Minibinder variants against probable uroporphyrin-III C-methyltransferase

Target, probable uroporphyrin-III C-methyltransferase from Actinomycetes: MQPTVVRVARVADPAGPADGVRVLVERLWPRGTARTAVVLDGWYRGLAPSDELRTWYGHDPSRFAEFAERYRAELRETDRAAALDRLRELAAGGPVTLLTASGSPAISQAAVLAEVLTGEG

Starting minibinder: NPERRRREIPIAIANFQRRVAVAVNVFERLVRRSGGRNLRRILRHFMQELREALENFLETLAEILRQ

Modelled complex:
Amino acid sequence: MQPTVVRVARVADPAGPADGVRVLVERLWPRGTARTAVVLDGWYRGLAPSDELRTWYGHDPSRFAEFAERYRAELRETDRAAALDRLRELAAGGPVTLLTASGSPAISQAAVLAEVLTGEG
Amino acid sequence: NPERRRREIPIAIANFQRRVAVAVNVFERLVRRSGGRNLRRILRHFMQELREALENFLETLAEILRQ
């Protein structure tokens, strides 16, 4: 079968043909971004990190390794299972792009989630 | 602002239509792959996604019309 392709992009980046299905995994709509400015195919708020974890992390690069471990633990909780199954089904059907409002996508929750999807797929 | 509405309302509709189409596609694939097992859970999450898509669409329209 074809390998799972999961990309990470910023919400502000223009959509491209290689993006496939574009999915937001933020709890709240990104501030300062008009809803009509974003091509969006899904919004899985329930897969976003907890408010406690997000606030603690603050996108501090020195905390990313611990953030990633704690976020992976949150993703394994029972109440995430259905949303993660839906996202895995999307990824099985073709490329998926996870959108982030972060200025540093490589240390965003989207980057961790992309690793989860490709490591388990 | 009639020009903004003429430009942005069709965009909002298209975004809503795409989101619904994706949700339906995922739902159909999950039902088929499950063989009918867990249908109640699969349906519940599908309905939640449709509800959220509609809420987002209505909020988008409200934002456009306030301008």
């Amino acid at each position: 079968m074809q390998p799972t392709v999961v990309r990470v992009a910023r919400v502000a980046d223009p959509a491209g043909p290689a993006d496939g299905v574009r999915v937001l995994v933020e709890r709240l709509w990104p501030r300062g971004t008009a809803r009509t400015a974003v091509v969006l195919d899904g919004w899985y708020r329930g897969l976003a990190p907890s408010d406690e974890l997000r606030t603690w992390y603050g996108h501090d690069p020195s905390r990313f390794a611990e953030f990633a471990e704690r976020y992976r633990a949150e993703l394994r909780e029972t109440d995430r299972a259905a949303a993660l199954d839906r996202l895995r089904e999307l990824a099985a059907g073709g490329p998926v792009t996870l959108l982030t409002a972060s200025g540093s996508p490589a240390i965003s929750q989207a980057a961790v989630l992309a690793e989860v999807l490709t490591g388990e797929g | 602002n009639p020009e903004r509405r003429r430009r942005e309302i069709p965009i909002a509709i298209a975004n809503f239509q795409r989101r619904v189409a994706v949700a339906v596609n995922v739902f159909e694939r999950l039902v088929r792959r499950s063989g009918g097992r867990n249908l109640r859970r699969i349906l519940r999450h599908f309905m939640q996604e449709l509800r959220e898509a509609l809420e987002n669409f209505l909020e988008t329209l409200a934002e456009i019309l306030r301008q």

All structures and binding changes were computed predictions, not laboratory measurements.

Variant 1. In the predictions, mutating binder asparagine 15 to isoleucine and threonine 60 to tyrosine appeared to compromise binding severely. Asn15 had grazed target Arg35, Thr36, Val38 and Leu40, while Thr60 had rested against Arg35. The variant could not be placed reliably, so crowding was only a possible explanation, and neither mutation could be singled out.

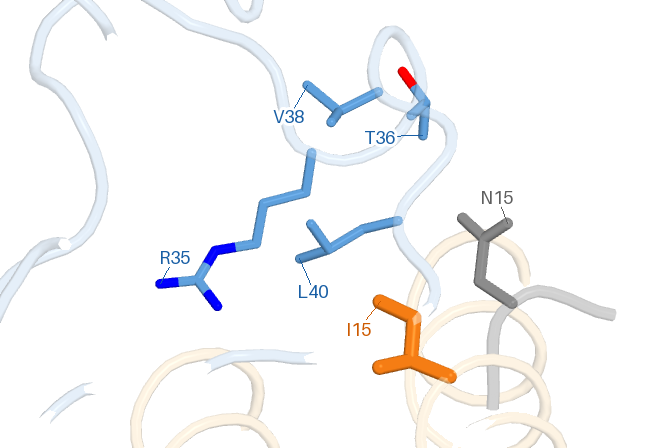
Binder asparagine 15 to isoleucine near target Arg35, Thr36, Val38 and Leu40, with the old side chain gray, the new one orange and target residues blue. Throughout, dashed lines are the polar contacts of just the one model drawn; the text follows the consensus of the predictions, so the two can differ.

Variant 2. Incorporating arginine 29 to tyrosine and histidine 45 to valine was predicted to reduce affinity sharply. Binder Arg29 had held target Glu89 through packing, a salt bridge and a hydrogen bond to its backbone, and binder His45 had leaned on target Ala82. No dependable complex emerged, although losing the charge opposite Glu89 may have contributed.

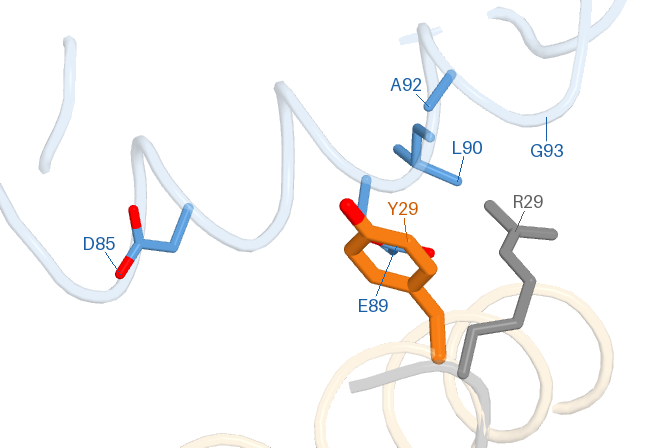
Binder arginine 29 to tyrosine, overlaid on the parent's pose, with target Asp85, Glu89, Leu90, Ala92 and Gly93.

Variant 3. Following mutation of arginine 29 to glutamine alone, the target was expected to be bound worse than by the parent. Binder Gln29 still lay against target Glu89, but the salt bridge and backbone hydrogen bond were gone. The shorter, neutral side chain apparently could not replace arginine's polar interactions.

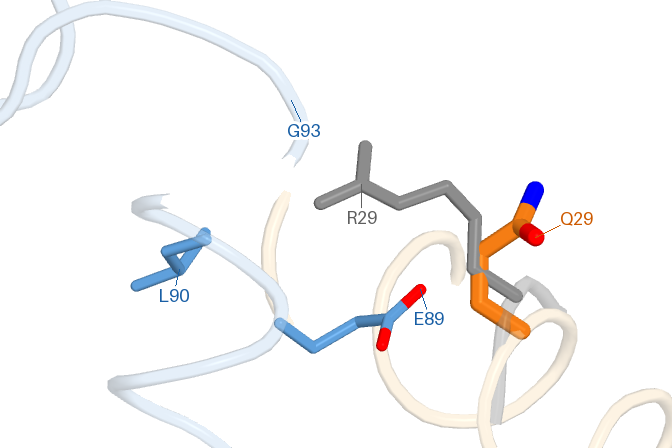
Binder arginine 29 to glutamine, with target Glu89, Leu90 and Gly93.

Variant 4. In silico, isoleucine 64 to valine left predicted affinity about unchanged. Binder Ile64 had packed against target Thr36, which the smaller valine only brushed, suggesting that this contact mattered little. The starting design remained the parent.

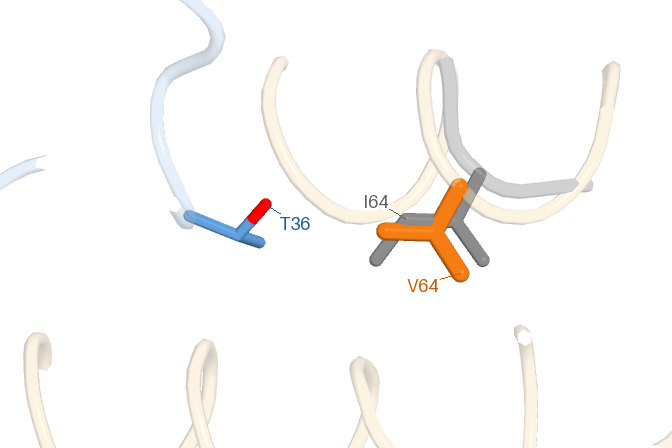
Binder isoleucine 64 to valine, with target Thr36.

Variant 5. Evaluation of arginine 19 to glutamine with arginine 41 to lysine placed the variant above the parent in predicted binding. Binder Gln19 kept contact with target Asp41 but gave up Gly42 and Trp43, and binder Lys41 did not maintain the salt bridge to target Asp85. Elsewhere, binder Val22 reached target Val21, binder Val26 left target Glu89, and binder Asn56 switched its hydrogen bond from target Arg35 to Arg45. These exchanges did not clearly explain the gain. Both mutations were carried forward.

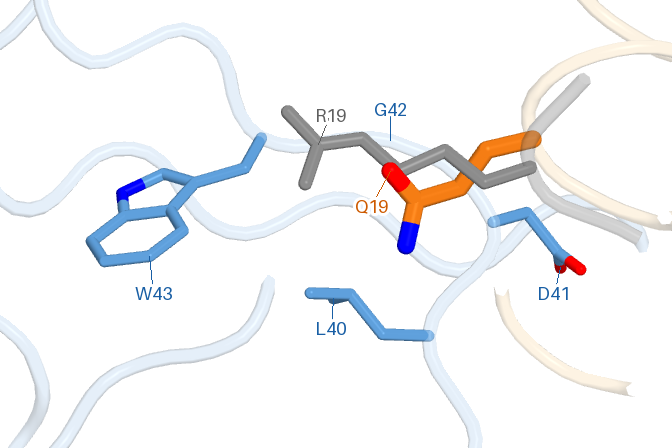
Binder arginine 19 to glutamine, with target Leu40, Asp41, Gly42 and Trp43.

Variant 6. As modelled, glutamate 8 to serine with glutamate 59 to aspartate appeared neutral. Binder Ser8 retained only a glancing contact with target Thr36, while binder Asp59 preserved the salt bridge to target Arg35, suggesting that a shorter acid sufficed. Binder Val26 also regained target Glu89. Neither mutation was kept.

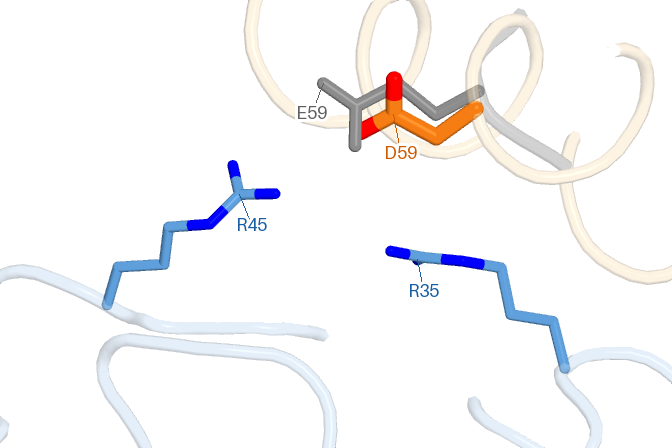
Binder glutamate 59 to aspartate, with target Arg35 and Arg45.

Variant 7. Introducing valine 26 to threonine was predicted to reduce affinity. Binder Val26 had nestled against target Arg86 and Leu90, whereas threonine met Arg86 and Glu89. Swapping a methyl for a hydroxyl changed the size little, but probably made a poorer partner for the nonpolar Leu90.

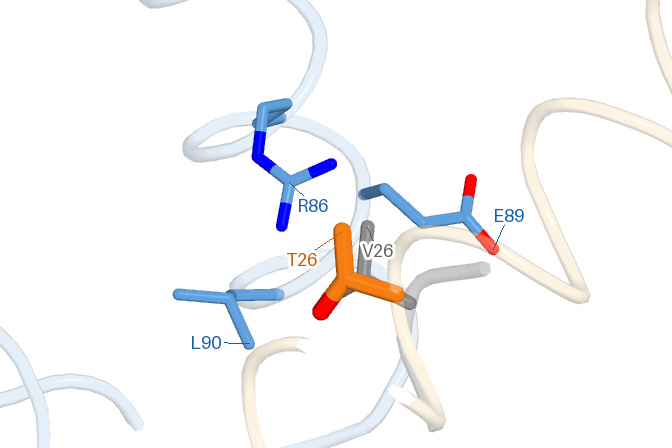
Binder valine 26 to threonine, with target Arg86, Glu89 and Leu90.

Variant 8. After mutation of glutamate 49 to asparagine, the target was expected to be bound better than by the parent. Binder Glu49 had packed against target Tyr44 and Arg86, with a hydrogen bond to the first and a salt bridge to the second; asparagine simply hydrogen-bonded to Arg86. Binder Arg18 and Arg29 gained packing with target Val39 and Gly93, respectively, and binder His45 hydrogen-bonded to target Glu89. Other contacts lapsed, including Arg29's salt bridge. The shorter side chain may have let the helices settle more favorably, and it was retained.

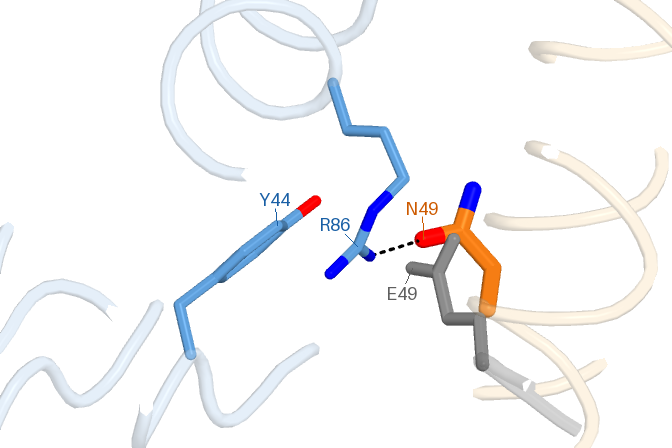
Binder glutamate 49 to asparagine, with target Tyr44 and Arg86.

Variant 9. In silico, valine 22 to isoleucine lowered the expected affinity. Binder Val22 had only skimmed target Val21, Asp41 and Leu90, and isoleucine pressed more fully on the first two. However, the binder lost its recently gained packing with target Val39 and Gly93 and the hydrogen bond from its His45. The extra bulk may have shifted the binder.

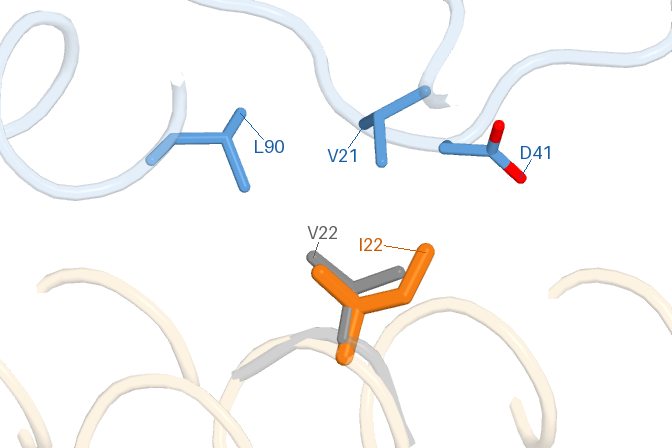
Binder valine 22 to isoleucine, with target Val21, Asp41 and Leu90.

Variant 10. In the predictions, arginine 18 to histidine appeared to compromise binding greatly. Binder Arg18 had lain against target Val39 and formed a salt bridge with target Asp41. The variant had no trustworthy placement, plausibly because histidine, shorter and mostly uncharged, could not sustain that pairing.

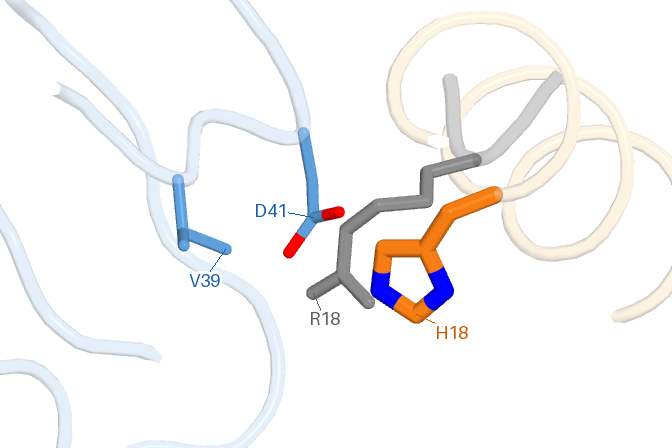
Binder arginine 18 to histidine, with target Val39 and Asp41.

Variant 11. Incorporating valine 22 to isoleucine with lysine 41 to histidine was predicted to reduce affinity sharply. Binder Ile22 behaved as in variant 9. Binder Lys41 had by now formed a salt bridge with target Asp85 in the parent, whereas histidine found no lasting partner. Since Ile22 alone had cost less, the additional drop pointed to His41, probably through the missing charge pair.

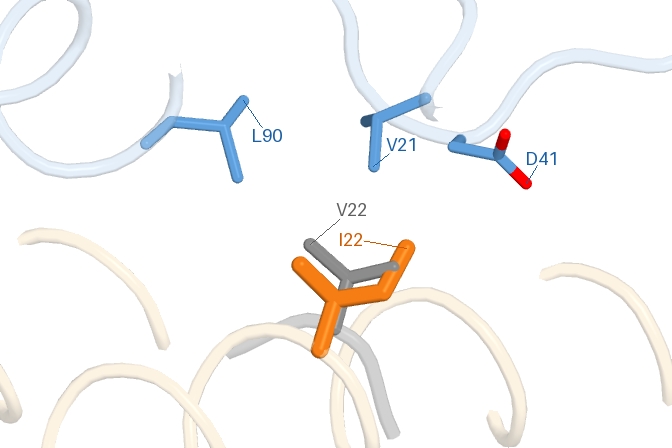
Binder valine 22 to isoleucine in the double mutant, with target Val21, Asp41 and Leu90.

Variant 12. Following leucine 30 to serine and asparagine 49 to aspartate, the target was expected to be bound less well than by the parent. Binder Ser30 surrendered most of leucine's contact with target Glu89, and binder His45 also lost its hold there. Binder Asp49 formed a salt bridge with target Arg86, but that was evidently not enough. Either mutation could have been responsible.

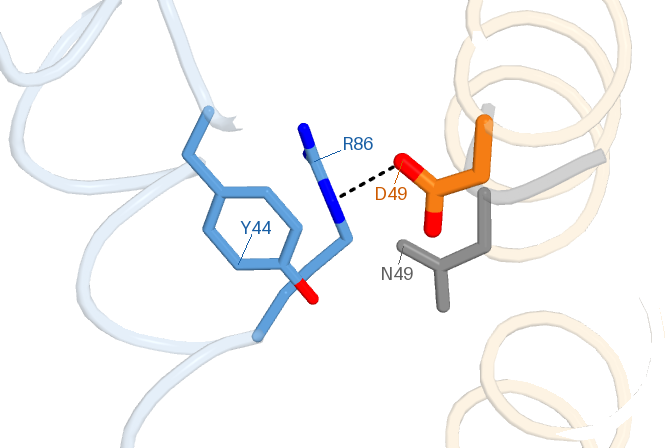
Binder asparagine 49 to aspartate, with target Tyr44 and Arg86.

Variant 13. In silico, alanine 21 to glutamine raised the predicted affinity. Neither side chain at this binder position touched the target consistently, so the contacts offered no explanation. Gln21 was carried forward.

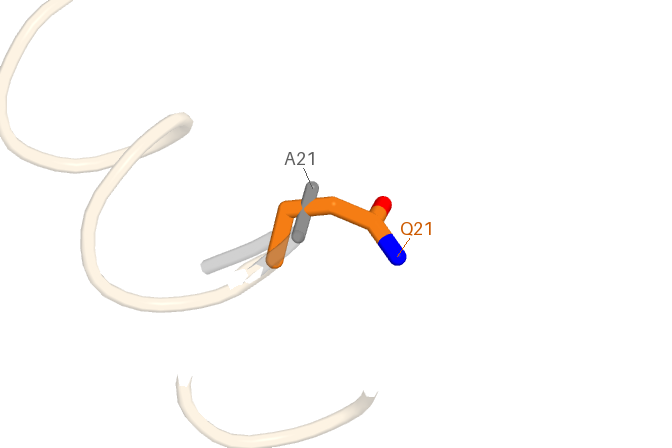
Binder alanine 21 to glutamine, with no target residue near enough to draw.

Variant 14. Assessment of glutamate 8 to leucine with glutamate 63 to glutamine put predicted binding far below the parent's. Binder position 8 only grazed target Thr36, before and after. Binder Glu63 had formed a salt bridge with target Arg35, which neutral glutamine scarcely touched. That loss was a plausible cause, although binder Glu59 picked up a salt bridge to Arg35 and an effect of Leu8 could not be excluded.

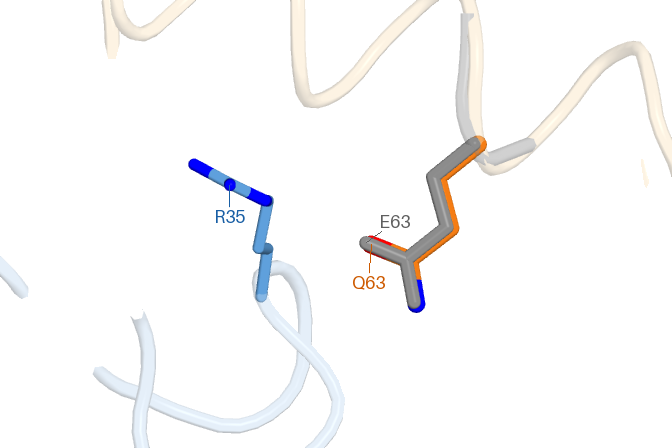
Binder glutamate 63 to glutamine, with target Arg35 and the parent overlaid on the variant's pose.

Variant 15. As modelled, arginine 29 to leucine with glutamate 59 to asparagine appeared to weaken binding. Binder Arg29 had hydrogen-bonded to the backbone of target Glu89 and rested on Gly93; leucine, lacking a side-chain donor, merely brushed target Ala92 and Gly93. Binder Asn59 also loosened the contact with target Arg45. The result agreed with variant 3, though it did not separate the two mutations.

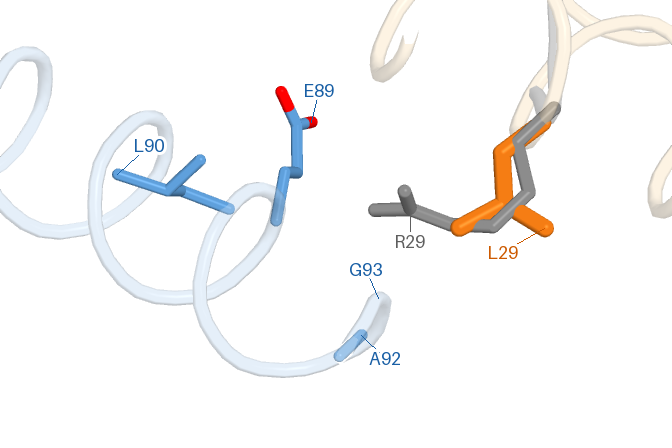
Binder arginine 29 to leucine, with target Glu89, Leu90, Ala92 and Gly93.

Variant 16. Introducing glutamine 48 to asparagine and threonine 60 to tyrosine was predicted to reduce affinity. The two binder positions kept their packing against target Arg86 and Arg35, respectively. New contacts appeared with target Leu40 and Tyr44, but binder Lys41 lost its salt bridge to target Asp85, and binder His45 its hydrogen bond to target Glu89. These indirect losses may have outweighed the gains.

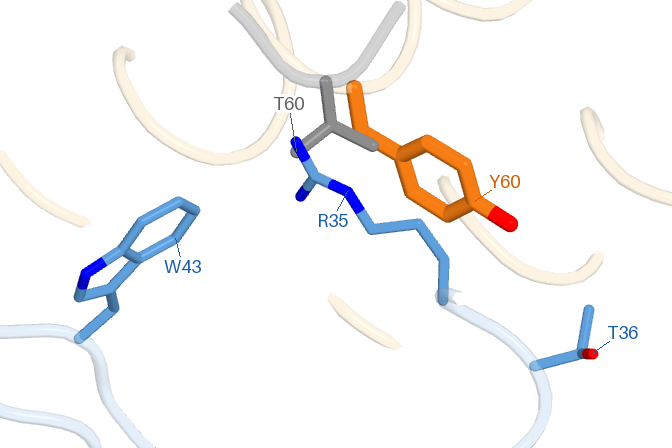
Binder threonine 60 to tyrosine, with target Arg35, Thr36 and Trp43.

Variant 17. Following isoleucine 42 to histidine and asparagine 56 to phenylalanine, the target was expected to be bound better than by the parent. Binder position 42 made no persistent target contact in either form. Binder Asn56 had packed against target Trp43 and hydrogen-bonded to its backbone and to target Arg45. Phenylalanine traded those bonds for broader packing against target Trp29, Arg35, Leu40 and Trp43, while binder Gln19 gained a hydrogen bond to the Leu40 backbone. Seating a ring in this largely nonpolar patch was the likelier source of the gain, though it was not tested alone. Both mutations were kept.

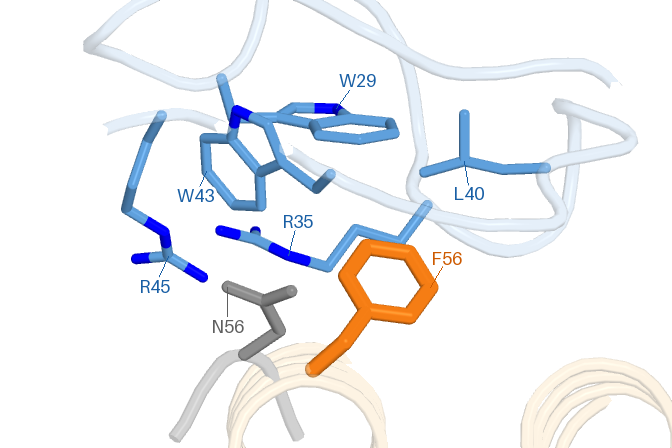
Binder asparagine 56 to phenylalanine, with target Trp29, Arg35, Leu40, Trp43 and Arg45.

Variant 17 was the best design overall, with a confidently modelled interface and far better predicted binding than the start. Its mutations left Gln19, Gln21, Lys41, His42, Asn49 and Phe56 in the binder.

Final minibinder: NPERRRREIPIAIANFQRQVQVAVNVFERLVRRSGGRNLRKHLRHFMQNLREALEFFLETLAEILRQ

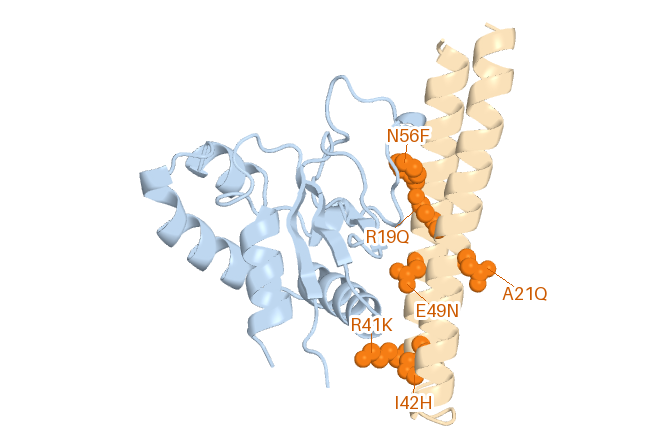
The whole final complex, with the target pale blue, the binder pale orange and side chains differing from the start as orange spheres.

On the binder's first helix, the predictions favored long, basic side chains: Arg18 paired with target Asp41, and Arg29 reached the backbone of target Glu89. Between them, small nonpolar side chains were preferred, with Val22 beside target Asp41 and Val26 against target Leu90. Single mutations argued against histidine at 18, extra bulk at 22, a hydroxyl at 26 and glutamine at 29.

On the second helix, the predictions favored a positive Lys41, rather than histidine, opposite target Asp85, and a neutral Asn49 at target Arg86. Paired mutations suggested, less firmly, keeping an aromatic ring at binder position 56 against target Trp29, Leu40 and Trp43, keeping an acid at 63 for target Arg35, and avoiding tyrosine at 60. Added packing or a new salt bridge at one site tended not to improve predicted binding when contacts elsewhere, such as the hydrogen bond from binder His45 to target Glu89, were lost.